Editing an antibody Fv against a bacterial (2Fe-2S) ferredoxin domain-containing protein

Target sequence: MTTDRQVIVCQYVNCRGNGSEQVLAAFQSQTISGVTVVASGCQGQCNMGPTVRVLPDEIWYCRVKPEDVPAIVTQHLQAGQPVDRLLHPRFHPRA

Starting design: VH: QVQLVQSGAEVKKPGASVKVSCKASGYTFTRYGLSWVRQAPGQGLEWMGWITAADGETNYAQKLQGRVTMTTDTSTSTAYMELRSLRSDDTAVYYCARLKPRPPGGFELWGRGTLVTVSS VL: DIQMTQSPSSVSASVGDRVTITCRASQGIIKYLAWYQQKPGKAPKLLIYAASSLQSGVPSRFSGSGSGTDFTLTISSLQPEDFATYYCQQYLLSPYTFGGGTKVEIK

Predicted structure:
């Protein structure tokens, strides 16, 4: 089964100021079948940085720290359950 | 063969606890999450919570928070769900189910269910 | 919590009929929508995932459509083994709530 999933880590100036380089490195240190980790420019959400988006899942994470990366890998990318505490409130509101 | 084998039916009194087991076989237990879903007689399905086998992380339905504990034993590939302070409206069939993970796609594998009857 | 409103609650139909069941989420769930079939005394069986993807081993007469908030399960030509209760479920945000069910009965 081929799953072309991308983990998109924002590397724009505001996200880098909040540690997104370390977040990108943490994802790159993981080997995850069918997942490509990519850097991106501004996604319009840098005030909530570091932001991470997973496609085609259409899941947005915000305020991601390097220590959150293992949870995203194991719970979301491997086990299929988005990490609730990291979900971006603008894209994934809770009533 | 890929399967989830649940423990047998239980009869409990109000105020007691029940612990239902779900043994996985035929797949790598730590690569998946498991959910528990219950169904009262004649009623619909109610999601109770999930556990990620690899790291033991749990997420419980808020209405059950404080009464439910979900655990795993990776050495035996077995998940457990304990429900405490039982009430008569906890009478239900309790299922364990495995989410299709890559990409996420619903519960593709289910146990047969465990009937828990709570009666005075 | 995301409420899943399923309609109708029951359908009376004959073999060969086209049956349509709808499910509405109280907020957008993208395509994180599954459909299950359940027969008495049995565990649910996954039919459709990701709103429209057919689970392996499920007959092609079952199809799903929709995205966002409005979803549909269609059985194109009802067979005797399709008389069952059908549930939708969202799996985007916990709790992973189910619809109330639709019982498909013999007319």
């Amino acid at each position: 089964m081929t799953t072309d999933r991308q983990v998109i880590v924002c590397q724009y100036v505001n996200c880098r100021g909040n540690g997104s380089e370390q977040v990108l490195a943490a994802f790159q240190s993981q080997t995850i079948s069918g997942v490509t980790v990519v850097a991106s420019g501004c996604q319009g959400q840098c005030n909530m940085g570091p932001t991470v988006r997973v496609l085609p899942d259409e899941i947005w994470y915000c305020r991601v720290k390097p220590e959150d990366v293992p949870a995203i890998v194991t719970q979301h990318l491997q086990a299929g359950q988005p990490v609730d505490r990291l979900l971006h409130p603008r894209f994934h509101p809770r009533a | 063969q890929v399967q989830l084998v649940q423990s047998g039916a239980e009869v409990k009194k109000p105020g007691a606890s029940v612990k239902v087991s779900c043994k996985a076989s035929g797949y790598t237990f730590t690569r998946y999450g498991l959910s528990w879903v219950r169904q009262a007689p004649g009623q619909g399905l109610e999601w109770m919570g999930w556990i990620t086998a690899a790291d033991g992380e749990t997420n419980y339905a808020q209405k059950l928070q404080g009464r439910v504990t979900m655990t795993t034993d990776t050495s035996t590939s077995t998940a457990y769900m304990e429900l405490r302070s039982l009430r008569s409206d906890d009478t239900a069939v309790y299922y364990c189910a495995r989410l299709k993970p890559r990409p996420p796609g619903g519960f593709e594998l289910w146990g047969r269910g465990t009937l828990v009857t709570v009666s005075s | 919590d995301i409420q899943m409103t399923q309609s109708p609650s029951s359908v009376s139909a004959s073999v060969g009929d086209r049956v349509t069941i709808t499910c509405r989420a109280s907020q957008g769930i993208i395509k994180y929508l599954a459909w299950y079939q359940q027969k008495p005394g049995k565990a649910p069986k996954l039919l459709i995932y990701a709103a429209s993807s057919l689970q392996s081993g499920v007959p092609s007469r079952f199809s799903g459509s929709g995205s966002g908030t409005d979803f549909t399960l269609t059985i194109s030509s009802l067979q005797p083994e399709d008389f069952a209760t059908y549930y939708c479920q969202q799996y985007l945000l916990s709790p992973y709530t189910f619809g109330g069910g639709t019982k498909v009965e013999i007319k």

The starting design sat against a helix, a strand and nearby loops of the target. Heavy-chain CDR-H2 and CDR-H3 covered target T74 to Q81, while the light-chain loops reached target D57, E58, Q81, D84 and P93. Numbering is sequential along each chain, and antibody residues carry their chain's name. All structures and outcomes here were computed, with a predicted interface rather than an assay deciding each comparison. Each design was made from, and compared with, the best so far, called the parent sequence.

1. Light-chain I30V removed a methyl group from a CDR-L1 side chain resting on target E58. Predicted binding was sharply reduced, and the edit was dropped. No reliable pose emerged, and that single contact hardly explains so large a loss.

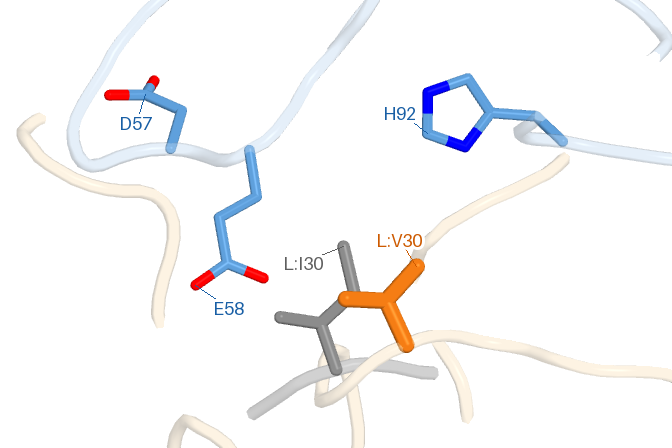
Light-chain I30V near target D57, E58 and H92, with the old side chain gray, the new one orange and target residues blue. Only one of the repeated predictions is pictured each time, with dashes for its possible hydrogen bonds; a bond that most other predictions lack is treated as absent in the text.

2. Heavy-chain R31G and L99N were combined with light-chain I30V. The old residues had, respectively, grazed target Q78 and A79, lain against G80 and rested on E58. This design came out ahead in the prediction and became the parent sequence. Heavy-chain N99 hydrogen-bonded to the target A79 backbone, heavy-chain G31 stayed peripheral, and light-chain V30 kept the E58 contact. The new bond may have helped, though no edit was isolated. Evidently the valine's effect depended on its context.

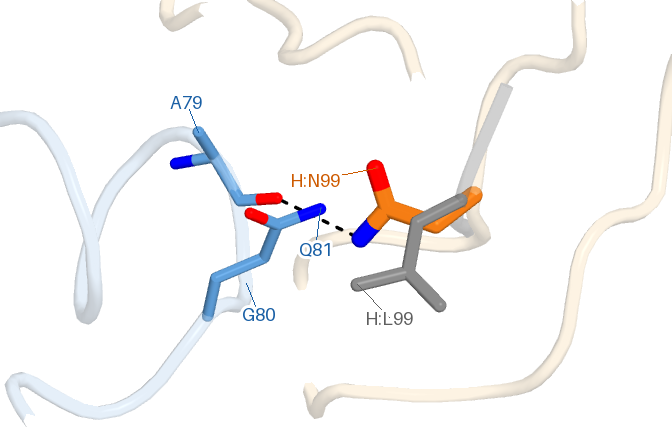
Heavy-chain L99N beside target A79, G80 and Q81.

3. Heavy-chain D55E, E57D and P101K altered residues touching target T74, Q75 and A79, respectively. Together they were predicted to impair binding severely, leaving no dependable pose. Changed reach of the two acids or a loosened CDR-H3 could have been responsible.

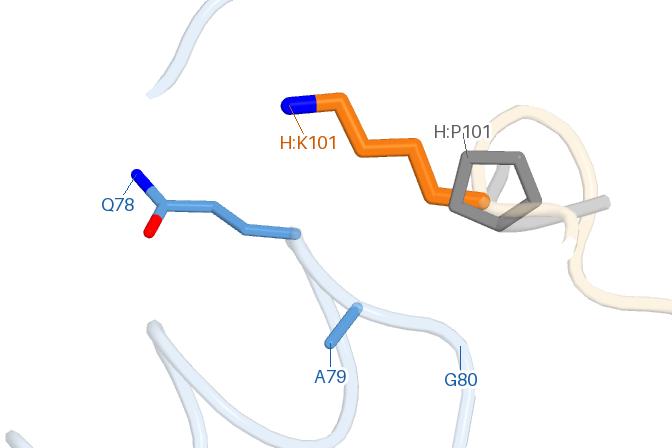
Heavy-chain P101K with target Q78, A79 and G80.

4. Heavy-chain R102V and E108A accompanied light-chain L93I. The arginine had contacted target R5 and Q78, bonding to the latter's backbone; the glutamate had no steady contact; the leucine touched target L87 and R94. The design came out far behind in the prediction, with its placement uncertain. Valine cannot make arginine's side-chain hydrogen bonds, which offers one possible cause.

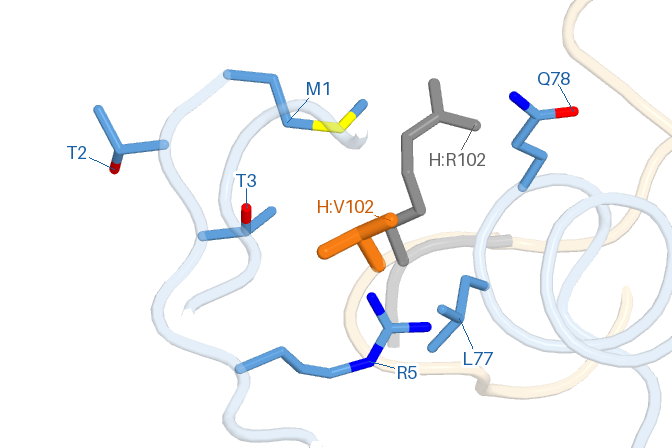
Heavy-chain R102V near target T3, R5, L77 and Q78.

5. Heavy-chain A54W enlarged a CDR-H2 residue that only brushed target T74. The edit was predicted to be very harmful, and the complex could not be modelled with confidence. Perhaps the indole found no room beside the helix.

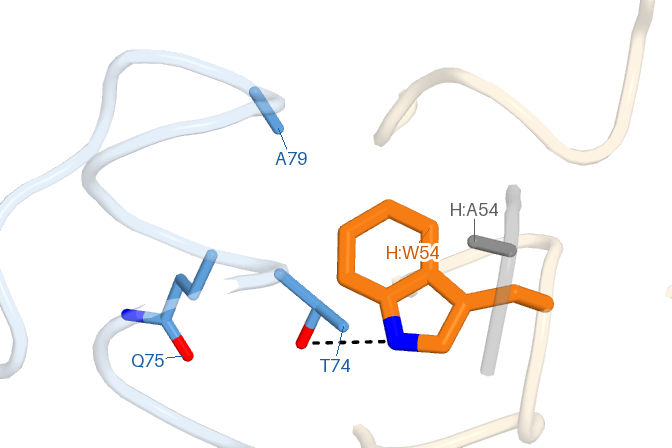
Heavy-chain A54W facing target T74, Q75 and A79.

6. Light-chain Y96H replaced a CDR-L3 tyrosine lying against target Q81. Predicted binding was improved, and the edit joined the parent sequence. The histidine made only slight contact with Q81 in this model, leaving the gain unexplained, although a smaller polar ring may suit the neighbouring amide.

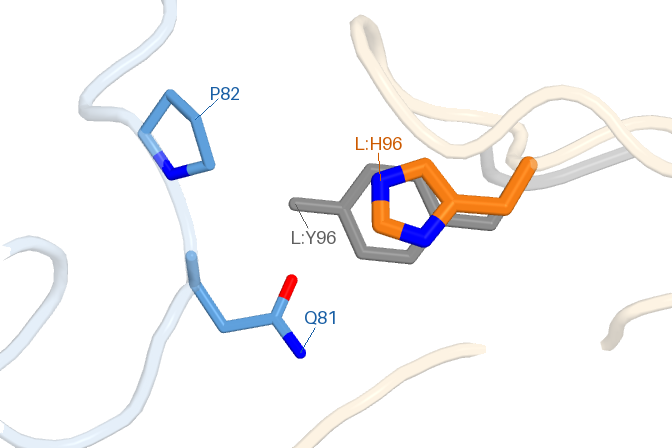
Light-chain Y96H beside target Q81 and P82.

7. Light-chain L93I, on its own, moved the branch point of a side chain touching target D84, L87 and R94. Predicted binding was essentially unchanged, so the parent sequence stood. Isoleucine kept the L87 and R94 contacts, suggesting that the heavy-chain edits mattered more in design 4.

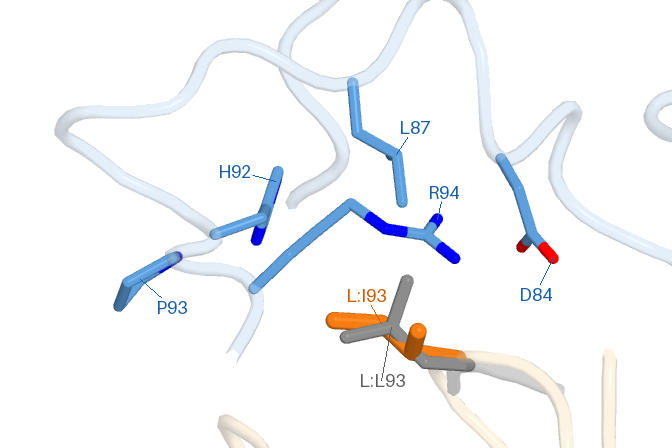
Light-chain L93I among target D84, L87 and R94.

8. Heavy-chain P104N exchanged a CDR-H3 proline seated on target G80. The design fell far behind in the prediction and gave no trustworthy pose. Glycine leaves its backbone exposed, and a rigid proline ring probably fitted there better than a flexible amide.

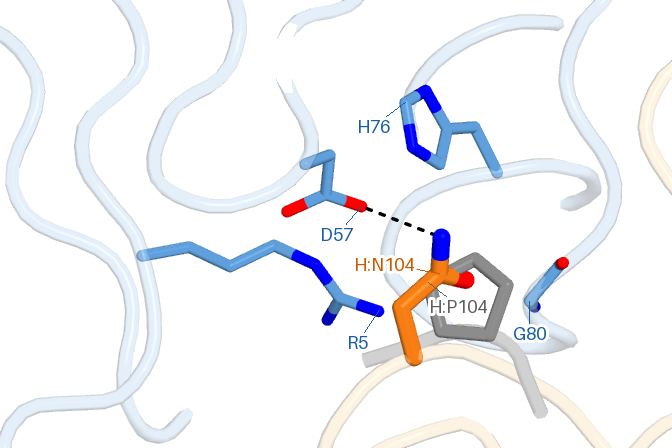
Heavy-chain P104N near target H76 and G80.

9. Light-chain Y32N shortened a residue that hydrogen-bonded to the target D57 backbone and leaned on I59. This was predicted to impair binding greatly, and no convincing complex formed. Asparagine likely lacked both the reach for that bond and the ring to cover I59.

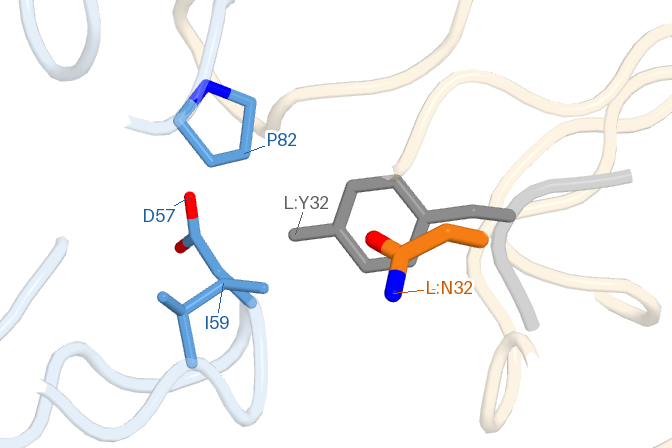
Light-chain Y32N with target D57, I59 and P82.

10. Light-chain Q27V replaced a glutamine that touched target R94 and hydrogen-bonded to the backbones of P93 and A95. The edit was predicted to be helpful and was carried into the parent sequence. Valine nestled against all three residues. Nonpolar contact with this tail may have been worth more than exposed hydrogen bonds, which compete with water.

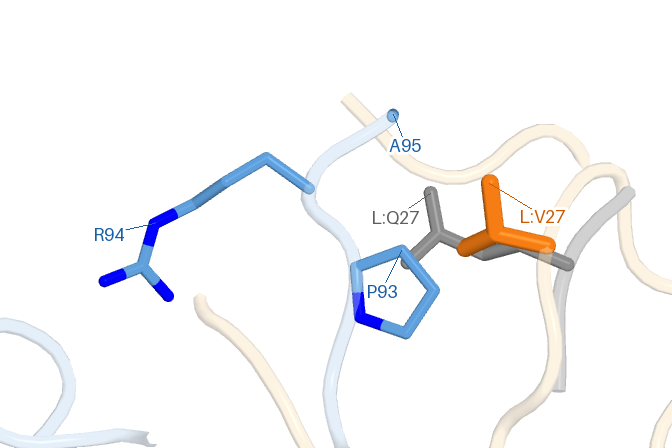
Light-chain Q27V against target P93, R94 and A95.

11. Heavy-chain W50R and N99K came with light-chain L92P. The tryptophan had covered target A79 to Q81, the asparagine bonded to the A79 backbone, and the leucine skimmed a patch including target I59, P82 and L87. Predicted binding was greatly reduced, with no reliable pose. Two positive charges over an uncharged stretch, or a proline distorting CDR-L3, might account for it.

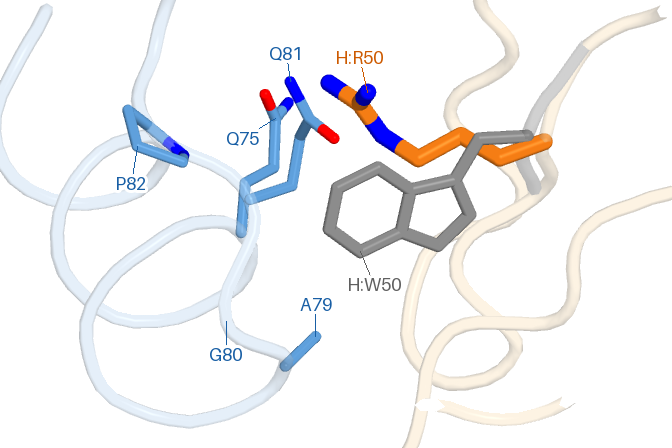
Heavy-chain W50R, superimposed on the parent's pose, near target A79, G80 and Q81.

12. Heavy-chain Y32D and P101T were paired with light-chain Y32D. The heavy-chain tyrosine had grazed target A79, the proline rested on it, and the light-chain tyrosine engaged target D57 and I59. The set was predicted to be strongly harmful, and docking was uncertain. Among several possible causes, the light-chain edit again removed the ring and put an acid near target D57.

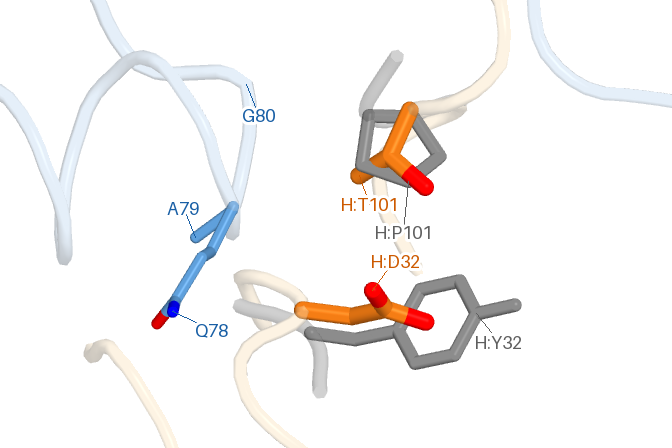
Heavy-chain P101T and Y32D, superimposed on the parent's pose, near target Q78, A79 and G80.

13. Heavy-chain D55Y joined light-chain G28S and L93A. The old residues had, respectively, touched target T74, brushed P93, and contacted D84, L87 and R94. The combination was predicted to be harmless but brought no clear gain, and was not kept. Heavy-chain Y55 still met T74, light-chain S28 had no steady contact, and light-chain A93 retained only R94. New hydrogen bonds from heavy-chain W50 to target Q81 and heavy-chain E57 to target T74 and Q75 may have offset the losses.

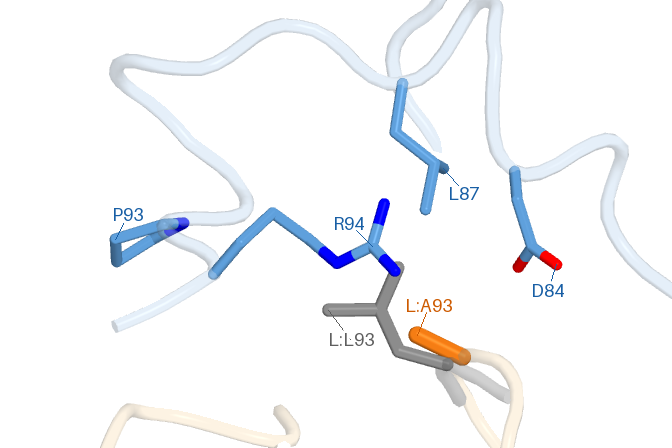
Light-chain L93A with target D84, L87 and R94.

14. Heavy-chain N99I was made with light-chain K31Q and L93H. The asparagine had bonded to the target A79 backbone, the lysine to the P56 backbone while forming a salt bridge with E58, and the leucine touched D84, L87 and R94. The design came out far behind in the prediction. Light-chain H93 gained hydrogen bonds to target D84, H92 and P93, but light-chain Q31 made only glancing contacts and heavy-chain I99 lay against target Q81. Heavy-chain R102 left target Q78 and sat near the like charge of R5. The lost bonds and this repulsion plausibly outweighed the gains.

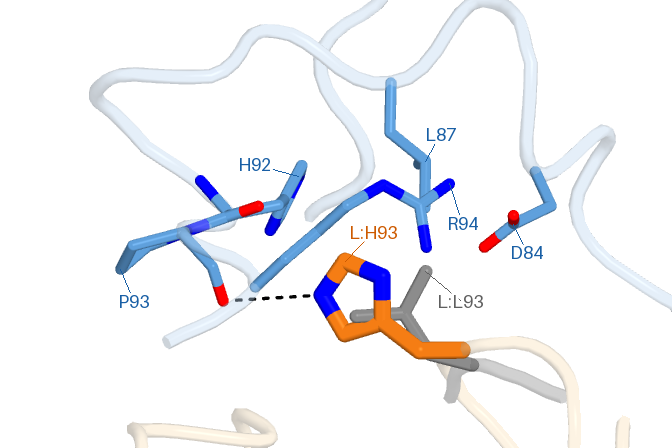
Light-chain L93H beside target D84, H92, P93 and R94.

15. Heavy-chain P103L replaced a CDR-H3 proline touching target T3. Predicted binding was heavily reduced. Leucine met target R5 instead, and although heavy-chain R102 gained backbone hydrogen bonds, heavy-chain N99 and P101 both lost hold of target A79. The proline had probably maintained the loop's shape.

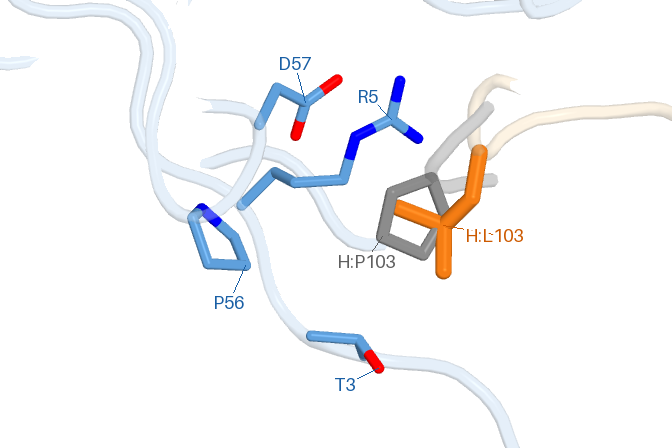
Heavy-chain P103L near target T3, R5, P56 and D57.

16. Heavy-chain P101L changed the proline resting on target A79. It was predicted to impair binding severely, with no credible pose. Lysine and threonine here had accompanied similar losses, and this lone edit suggests that the compact, constraining ring mattered beyond being nonpolar.

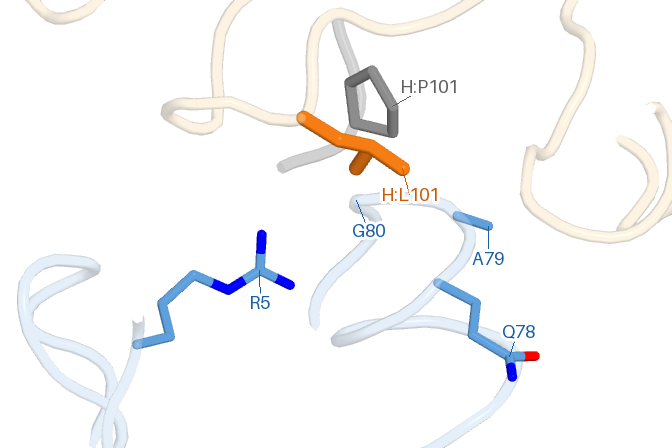
Heavy-chain P101L with target Q78, A79 and G80.

17. Heavy-chain T52N altered a residue loosely adjoining target T74, Q75 and A79. Predicted binding was about unchanged, and the parent sequence was retained. Asparagine bonded to the T74 backbone while heavy-chain D55 lost contact with T74, apparently an even trade.

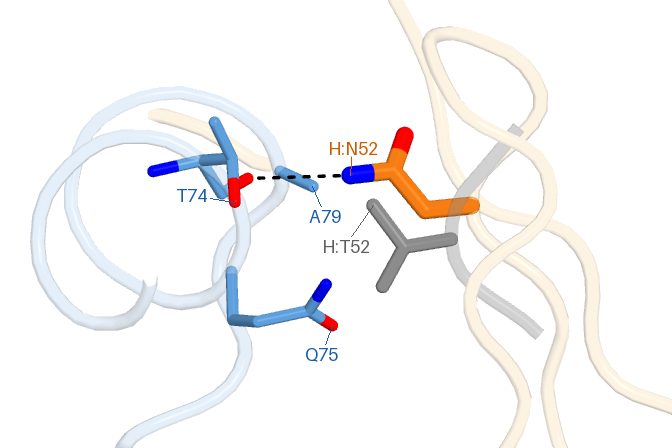
Heavy-chain T52N beside target T74, Q75 and A79.

Design 10 was the best overall, carrying heavy-chain R31G and L99N and light-chain Q27V, I30V and Y96H. It came out far ahead of the start in the prediction, with a confidently modelled interface in which light-chain H96 hydrogen-bonded to target Q81.

Final design: VH: QVQLVQSGAEVKKPGASVKVSCKASGYTFTGYGLSWVRQAPGQGLEWMGWITAADGETNYAQKLQGRVTMTTDTSTSTAYMELRSLRSDDTAVYYCARNKPRPPGGFELWGRGTLVTVSS VL: DIQMTQSPSSVSASVGDRVTITCRASVGIVKYLAWYQQKPGKAPKLLIYAASSLQSGVPSRFSGSGSGTDFTLTISSLQPEDFATYYCQQYLLSPHTFGGGTKVEIK

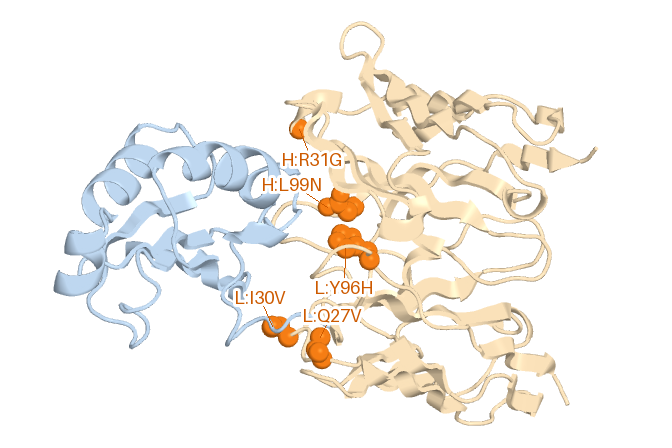
The final complex, with the target pale blue, the binder pale orange and side chains differing from the start as orange spheres.

For this target, the predictions favored close cover of Q78 to Q81 by a rigid CDR-H3, with prolines at heavy-chain 101, 103 and 104. They also favored tyrosine at light-chain 32 against target D57 and I59, a small polar ring at light-chain 96 near target Q81, and a compact nonpolar residue at light-chain 27 against target P93 to A95.

Support was less direct for the aromatic heavy-chain W50, the backbone-bonding heavy-chain N99 and R102, and the positive light-chain K31 opposite target E58, since these changed only in combinations. Heavy-chain 52 and 55 and light-chain 28 and 93 tolerated some variation. The predictions argued against replacing the three prolines, shrinking light-chain Y32, putting tryptophan at heavy-chain 54, or assuming that extra hydrogen bonds meant a better design.